# Designing a minibinder for a Marinomonas cold-shock protein

The target is a cold-shock DNA-binding domain protein from Marinomonas.

Target sequence: MQRLTGNVKWFNDAKGIGFIKREADTDVFVHYKSISCTGHKTLKKGQSVSFVLTKTDFGLQAMDVQVENSVTQPAHKDINEQAVGH

Starting binder: SARRRLRRLIRRFLRVVKRDPKEADRTLRRIIEVLMKNPKIRRSSGGVFLGLMYMAQSGGADERKRILAEMLEKEEAANQ

Modelled complex:
Amino acid sequence: MQRLTGNVKWFNDAKGIGFIKREADTDVFVHYKSISCTGHKTLKKGQSVSFVLTKTDFGLQAMDVQVENSVTQPAHKDINEQAVGH
Amino acid sequence: SARRRLRRLIRRFLRVVKRDPKEADRTLRRIIEVLMKNPKIRRSSGGVFLGLMYMAQSGGADERKRILAEMLEKEEAANQ
């Protein structure tokens, strides 16, 4: 399972599709059904996300998309990202 | 070539996307046809083809414009 990170380039909430930008690589398509969060399955421009990259004959698609946000702040993990200032 | 035809079609789409929705739609369909017939271009575009296929049916002029403007920039860089 190849899990990558990126930032939401844009997301059309009405159609449930968008793109995730990766550093120095091509954009990855995302469909709302692949978003792994409760409630409103949507993404916003600029959000940090992680995902499983899926290569298809029609292009790159993100699966199991997880938003990096305050609900899962890693303050109680091995790494305290807020204190380090990354 | 197919890449030259693709660049021409994208430029046309970007010119008409706001003012002539019928022509923009026809042009988008042509772009999709070029990508369907050219797997090497399609594979090198990341998720662009999937996004364009989905947006061809539903509208989203801003999203189409952004996708295609960026694809054009990539194609022009590769043409160097």

All structures and binding effects described here, however believable, are computed rather than measured.

## 1. V48L

Problem: The starting binder is our template, the design to beat. What does V48L, in helix 4, do to it?

Solution: The variant is a poorer predicted binder. Val48 only grazes the target's Phe19, and with leucine the binder cannot be placed reliably. That faint contact does not explain the loss.

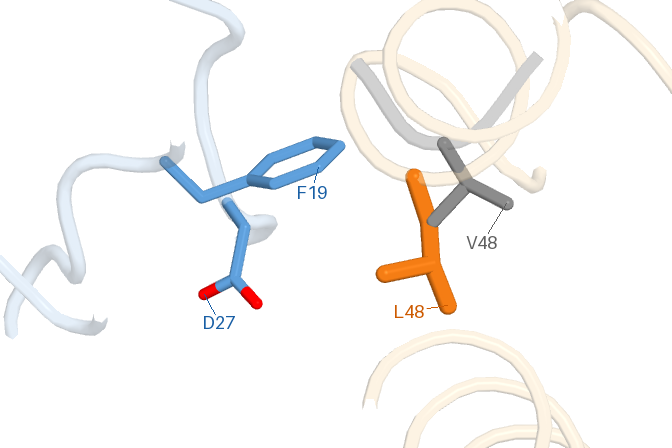
V48L overlaid on the template's pose, with the old side chain gray, the new one orange, and target Phe19 and Asp27 blue. Each close-up shows one of several predicted models, with close polar atoms joined by dashes; the text follows the consensus of the predictions, so the two can differ.

## 2. E63H and R66A

Problem: What happens when E63H and R66A replace two charged residues in helix 5?

Solution: The pair is expected to reduce affinity. Both original residues rest on the target's Trp10, and Glu63 also hydrogen-bonds to its Asn12. Alanine removes a possible repulsion from target Lys45, but also most of the side chain. No clear pose emerges, and neither edit can be singled out.

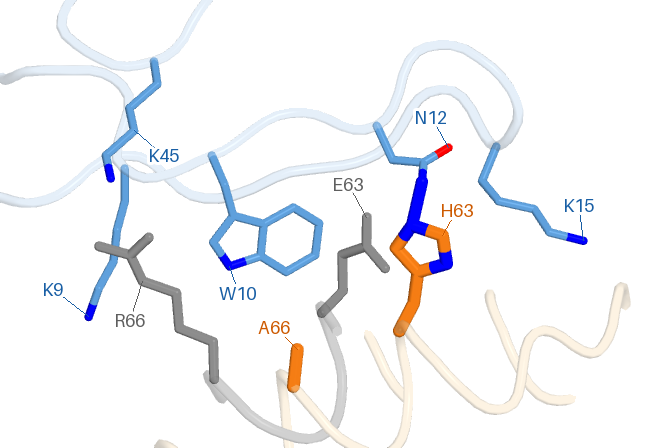
E63H and R66A near target Trp10, Asn12 and Lys45.

## 3. F49T and G51A

Problem: In helix 4, F49T shrinks one residue while G51A enlarges another. How does the variant fare?

Solution: It is a poorer predicted binder, with an uncertain pose. Threonine may cover the target's Phe58 less well than Phe49 does. Alanine adds a methyl group where Gly51 skims target Ile17, Phe19 and Phe29. Either change could be responsible.

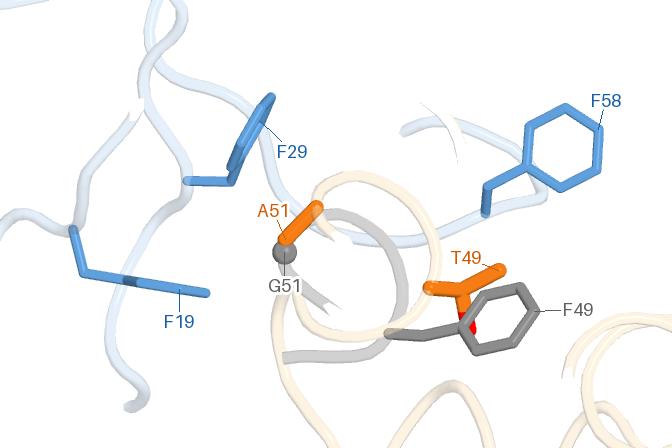
F49T and G51A with target Phe19, Phe29 and Phe58.

## 4. Y54L

Problem: Y54L trades an aromatic side chain in helix 4 for an aliphatic one. What follows?

Solution: Predicted affinity falls. Tyr54 lies against the target's Ile17, Phe29 and His31, whereas the variant finds no dependable placement. Leucine probably cannot span that patch as a broad ring does.

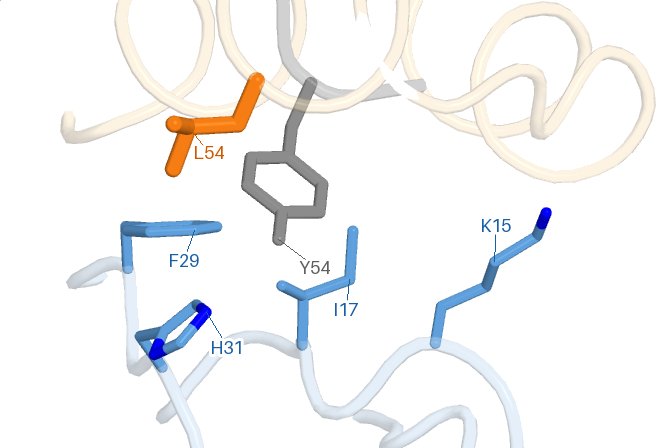
Y54L beside target Ile17, Phe29 and His31.

## 5. F49H

Problem: What comes of F49H, which puts a more polar ring in helix 4?

Solution: This edit is expected to reduce affinity, and it leaves the pose unresolved. The template's Phe49 meets the target's Phe58, a nonpolar partner that presumably suits histidine less well.

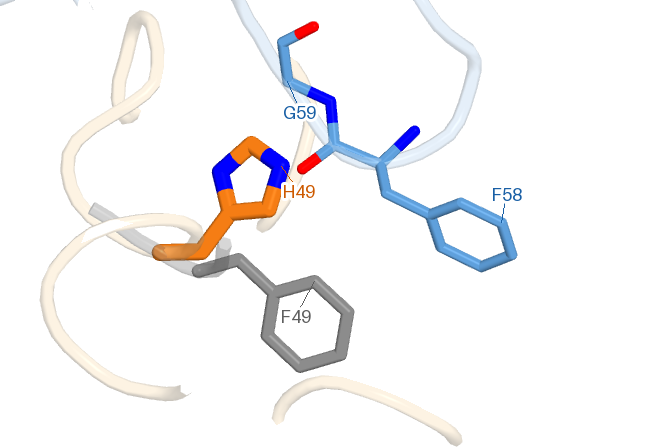
F49H overlaid on the template's pose, near target Phe58 and Gly59.

## 6. L50I and I67A

Problem: How does the binder respond to L50I in helix 4 with I67A in helix 5?

Solution: It becomes a poorer predicted binder, lacking a settled pose. Leu50 nestles among target Phe29, Phe58 and Gly59, while Ile67 covers target Trp10 and Phe19. Moving a branch at one site or shortening the other could loosen this hydrophobic packing.

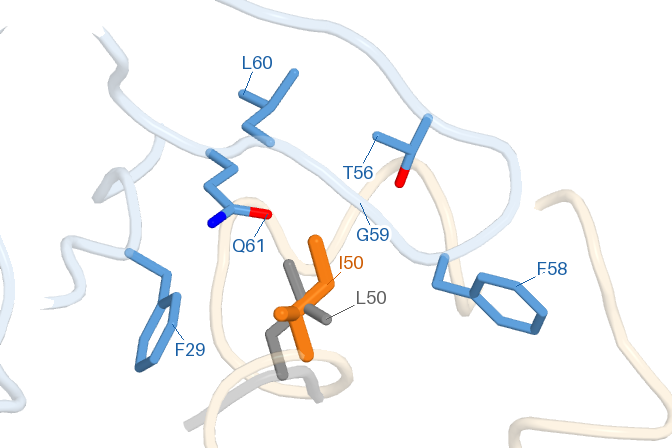
L50I among target Phe29, Phe58 and Gly59.

## 7. G46V and M55W

Problem: G46V adds bulk to a loop, and M55W adds it to helix 4. What is the effect?

Solution: Affinity is expected to drop, and the complex becomes uncertain. Gly46 makes a backbone hydrogen bond with target Leu60, and Met55 touches target Ile17. Valine may distort the loop, or tryptophan may crowd the interface.

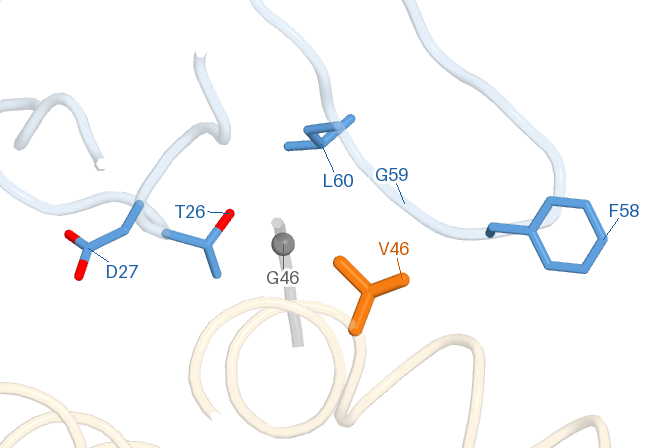
G46V overlaid on the template's pose, near target Asp27, Gly59 and Leu60.

## 8. F49L

Problem: F49L keeps this helix 4 position hydrophobic but removes its ring. Does that help or hurt?

Solution: The result is a poorer predicted binder with no trustworthy pose. Since histidine also falls short, the contact with target Phe58 seems to favor a side chain both aromatic and nonpolar.

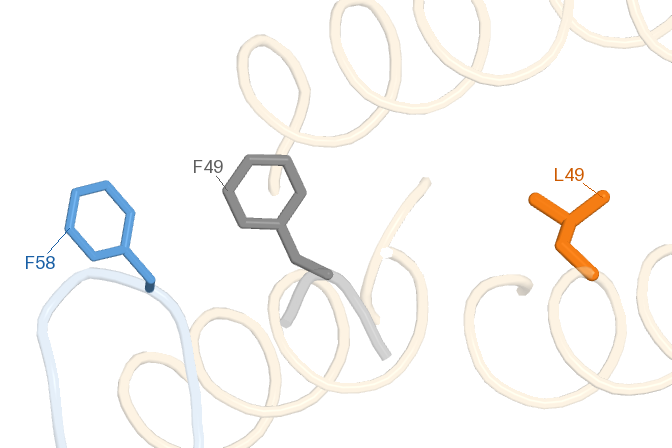
F49L overlaid on the template's pose, beside target Phe58.

## 9. I67W

Problem: What does I67W achieve by bringing a large ring into helix 5?

Solution: It is expected to reduce affinity. Ile67 fits against the target's Trp10 and Phe19, but the variant has no well-defined fit. Tryptophan may be too large for the space beside those rings.

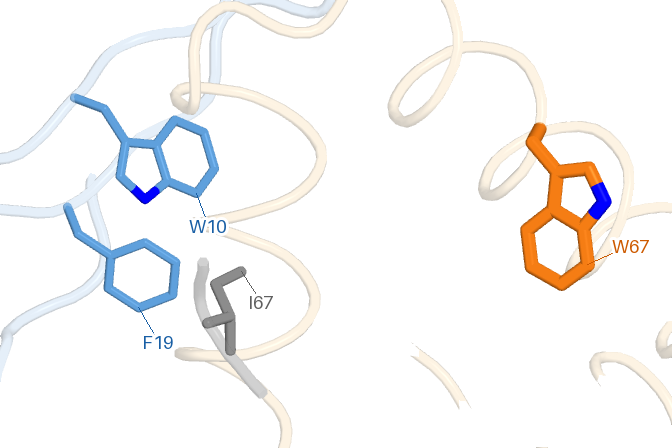
I67W overlaid on the template's pose, with target Trp10 and Phe19.

## 10. G47V

Problem: G47V adds a branched side chain at the start of helix 4. How does it compare?

Solution: The variant is a poorer predicted binder, and its placement is doubtful. Gly47 hydrogen-bonds to target Asp27, backbone to backbone, a close approach that valine may obstruct.

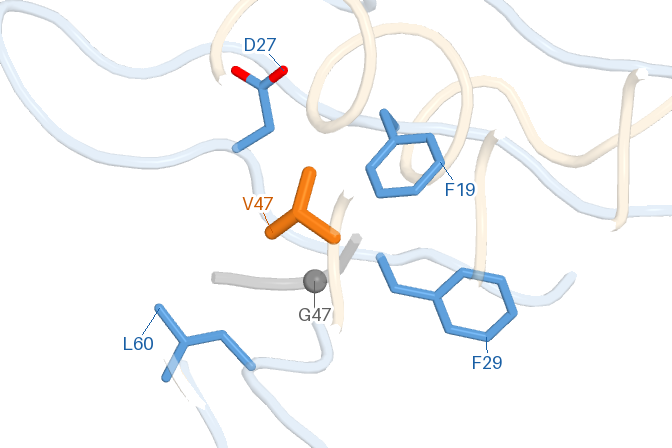
G47V overlaid on the template's pose, near target Phe19, Asp27 and Phe29.

## 11. M55R

Problem: What if M55R introduces a positive charge into helix 4?

Solution: Modelled affinity declines, with no convincing pose. Met55 leans on the target's Ile17, whose hydrocarbon surface probably offers little compensation for partly burying a charge.

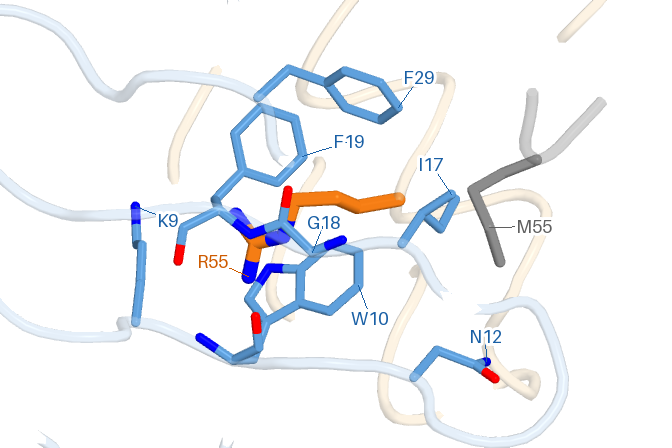
M55R overlaid on the template's pose, near target Trp10, Ile17 and Phe19.

## 12. G47L

Problem: Leucine suits helices better than valine does. How does G47L perform?

Solution: It too is expected to reduce affinity and yields no reliable complex. This suggests that the difficulty is space, with glycine letting the binder's backbone reach target Asp27.

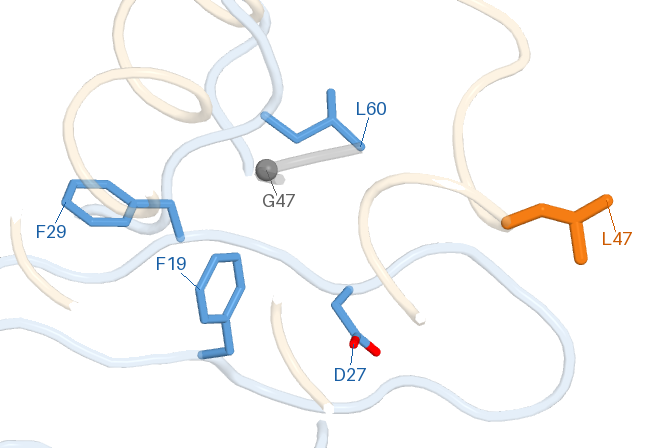
G47L overlaid on the template's pose, near target Asp27, Phe29 and Leu60.

## 13. E63V

Problem: E63V replaces an acidic residue in helix 5 with a small hydrophobic one. What results?

Solution: The variant is a far better predicted binder and becomes the template. Val63 gives up glutamate's hydrogen bond to target Asn12 but still sits against both it and target Trp10. A compact, uncharged group likely suits the tryptophan ring better and is easier to withdraw from water.

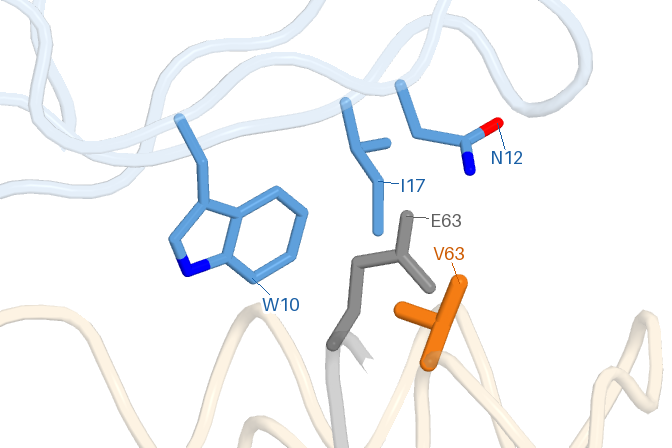
E63V with target Trp10, Asn12 and Ile17.

## 14. F49L and G51S

Problem: With Val63 in place, what do F49L and G51S do in helix 4?

Solution: Together they are expected to reduce affinity sharply. Leu49 still meets target Phe58, and Ser51 presses on target Phe19 and Phe29, which glycine only brushed. However, Gly47 loses its backbone bond to target Asp27, and Tyr54 loses contact with target Ile17. Serine may wedge the helix away, although its effect is not isolated.

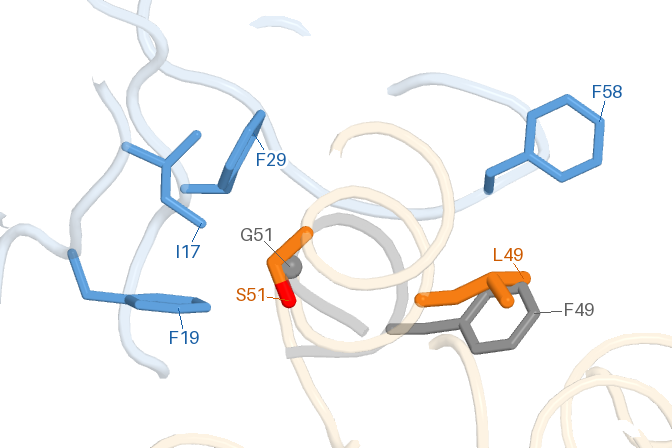
F49L and G51S with target Ile17, Phe19, Phe29 and Phe58.

## 15. R66Q

Problem: What is the effect of R66Q, a shorter, neutral replacement in helix 5?

Solution: It gives a poorer predicted binder, so Arg66 stays. Both side chains lie against target Trp10, so the contacts alone offer no explanation. Attraction between arginine's positive charge and the aromatic ring is one possibility.

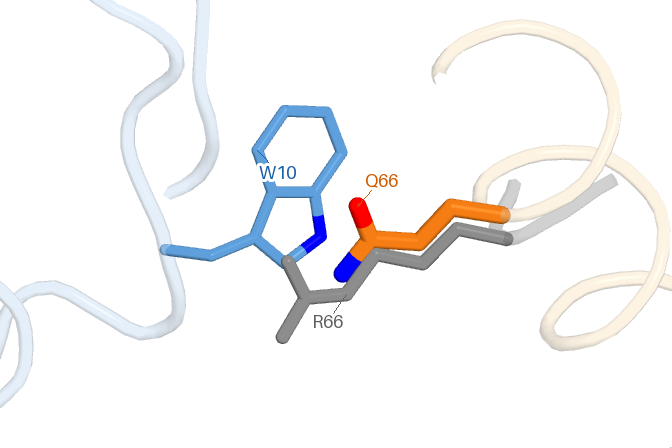
R66Q beside target Trp10.

## 16. V48L

Problem: How does V48L fare in the template carrying Val63?

Solution: Here it is expected to enhance affinity, and it is kept. Leu48 settles onto target Phe19, which valine scarcely reaches. The same edit hurt the starting design, so the extra reach may pay only once the surrounding interface is secure.

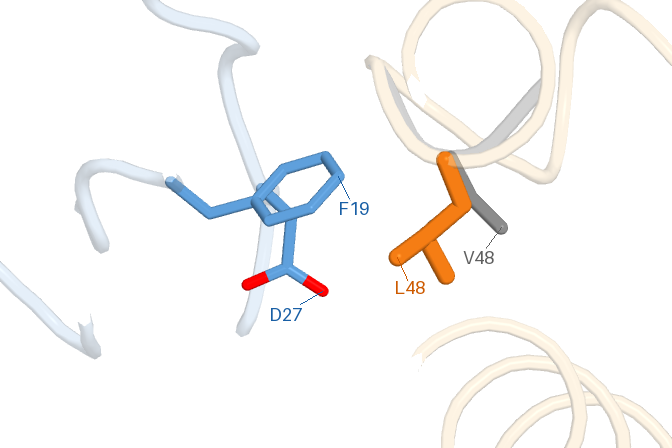
V48L with target Phe19 and Asp27.

## 17. R43K and S58I

Problem: What happens when R43K in helix 3 accompanies S58I in helix 4?

Solution: This is a better predicted binder, and both edits enter the template. Neither residue at position 43 contacts the target consistently. Ile58 rests on target Lys15, perhaps along its hydrocarbon stem, where serine made only glancing contact. Binder Met53 also gains contact with target Phe58, and the backbone of binder Gly59 hydrogen-bonds to target Lys15. The contacts hint at S58I, but neither edit is tested alone.

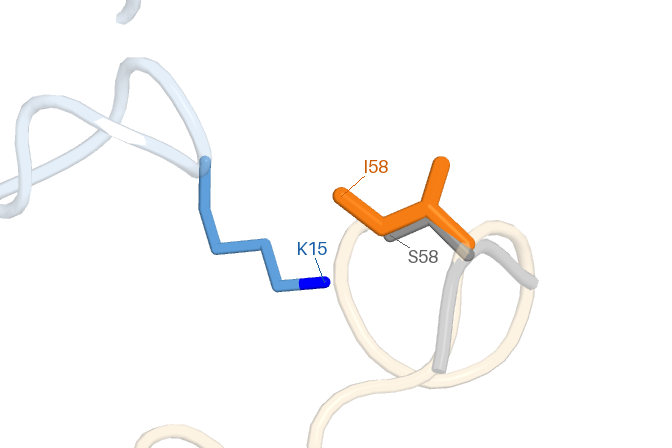
S58I beside target Lys15.

## 18. G51S and Y54F

Problem: G51S adds a hydroxyl group to helix 4 while Y54F removes one. What is the balance?

Solution: The variant is a far poorer predicted binder, with no credible pose, and the template stands. Phenylalanine cannot make Tyr54's hydrogen bond to target His31, and serine may crowd the target rings that Gly51 skims. Both variants containing G51S lose heavily, which casts suspicion on it without isolating it.

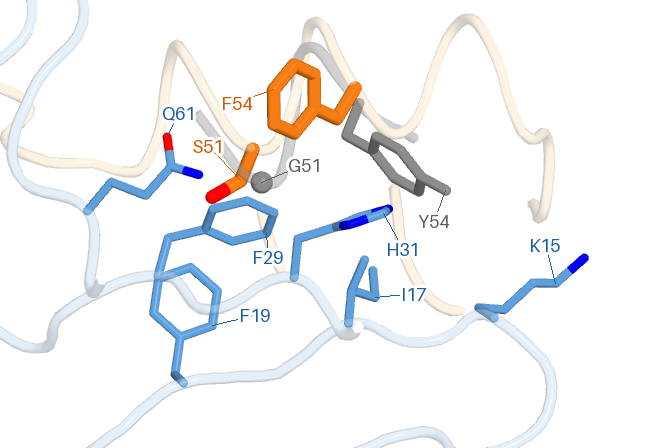
G51S and Y54F with target Ile17, Phe19, Phe29 and His31.

## What this target wants

The best design carries R43K, V48L, S58I and E63V. It is a far better predicted binder than the start, with a confidently modelled interface.

Final binder: SARRRLRRLIRRFLRVVKRDPKEADRTLRRIIEVLMKNPKIRKSSGGLFLGLMYMAQIGGADVRKRILAEMLEKEEAANQ

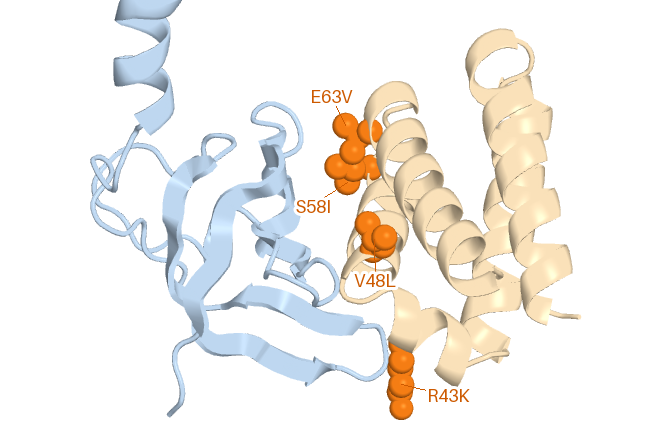
The final complex, with the target pale blue, the binder pale orange and the side chains changed from the start as orange spheres.

The predictions favor hydrophobic cover for the target's exposed rings, supplied mainly by binder helices 4 and 5. In helix 4, that means Leu48 on target Phe19, aromatic Phe49 on target Phe58, Leu50 against target Phe29 and Phe58, and Tyr54 across target Ile17, Phe29 and His31. Met55 and Ile58 extend the cover to target Lys15. In helix 5, compact Val63, long cationic Arg66 and aliphatic Ile67 surround target Trp10, while Glu70, never varied, forms a salt bridge with target Lys9.

The predictions also favor glycine where the chains approach closely. The evidence is direct for binder Gly47 and comes only from paired edits for Gly46 and Gly51. They argue against adding bulk at those sites, replacing the rings at binder positions 49 and 54, or placing arginine at 55, glutamate at 63 or tryptophan at 67.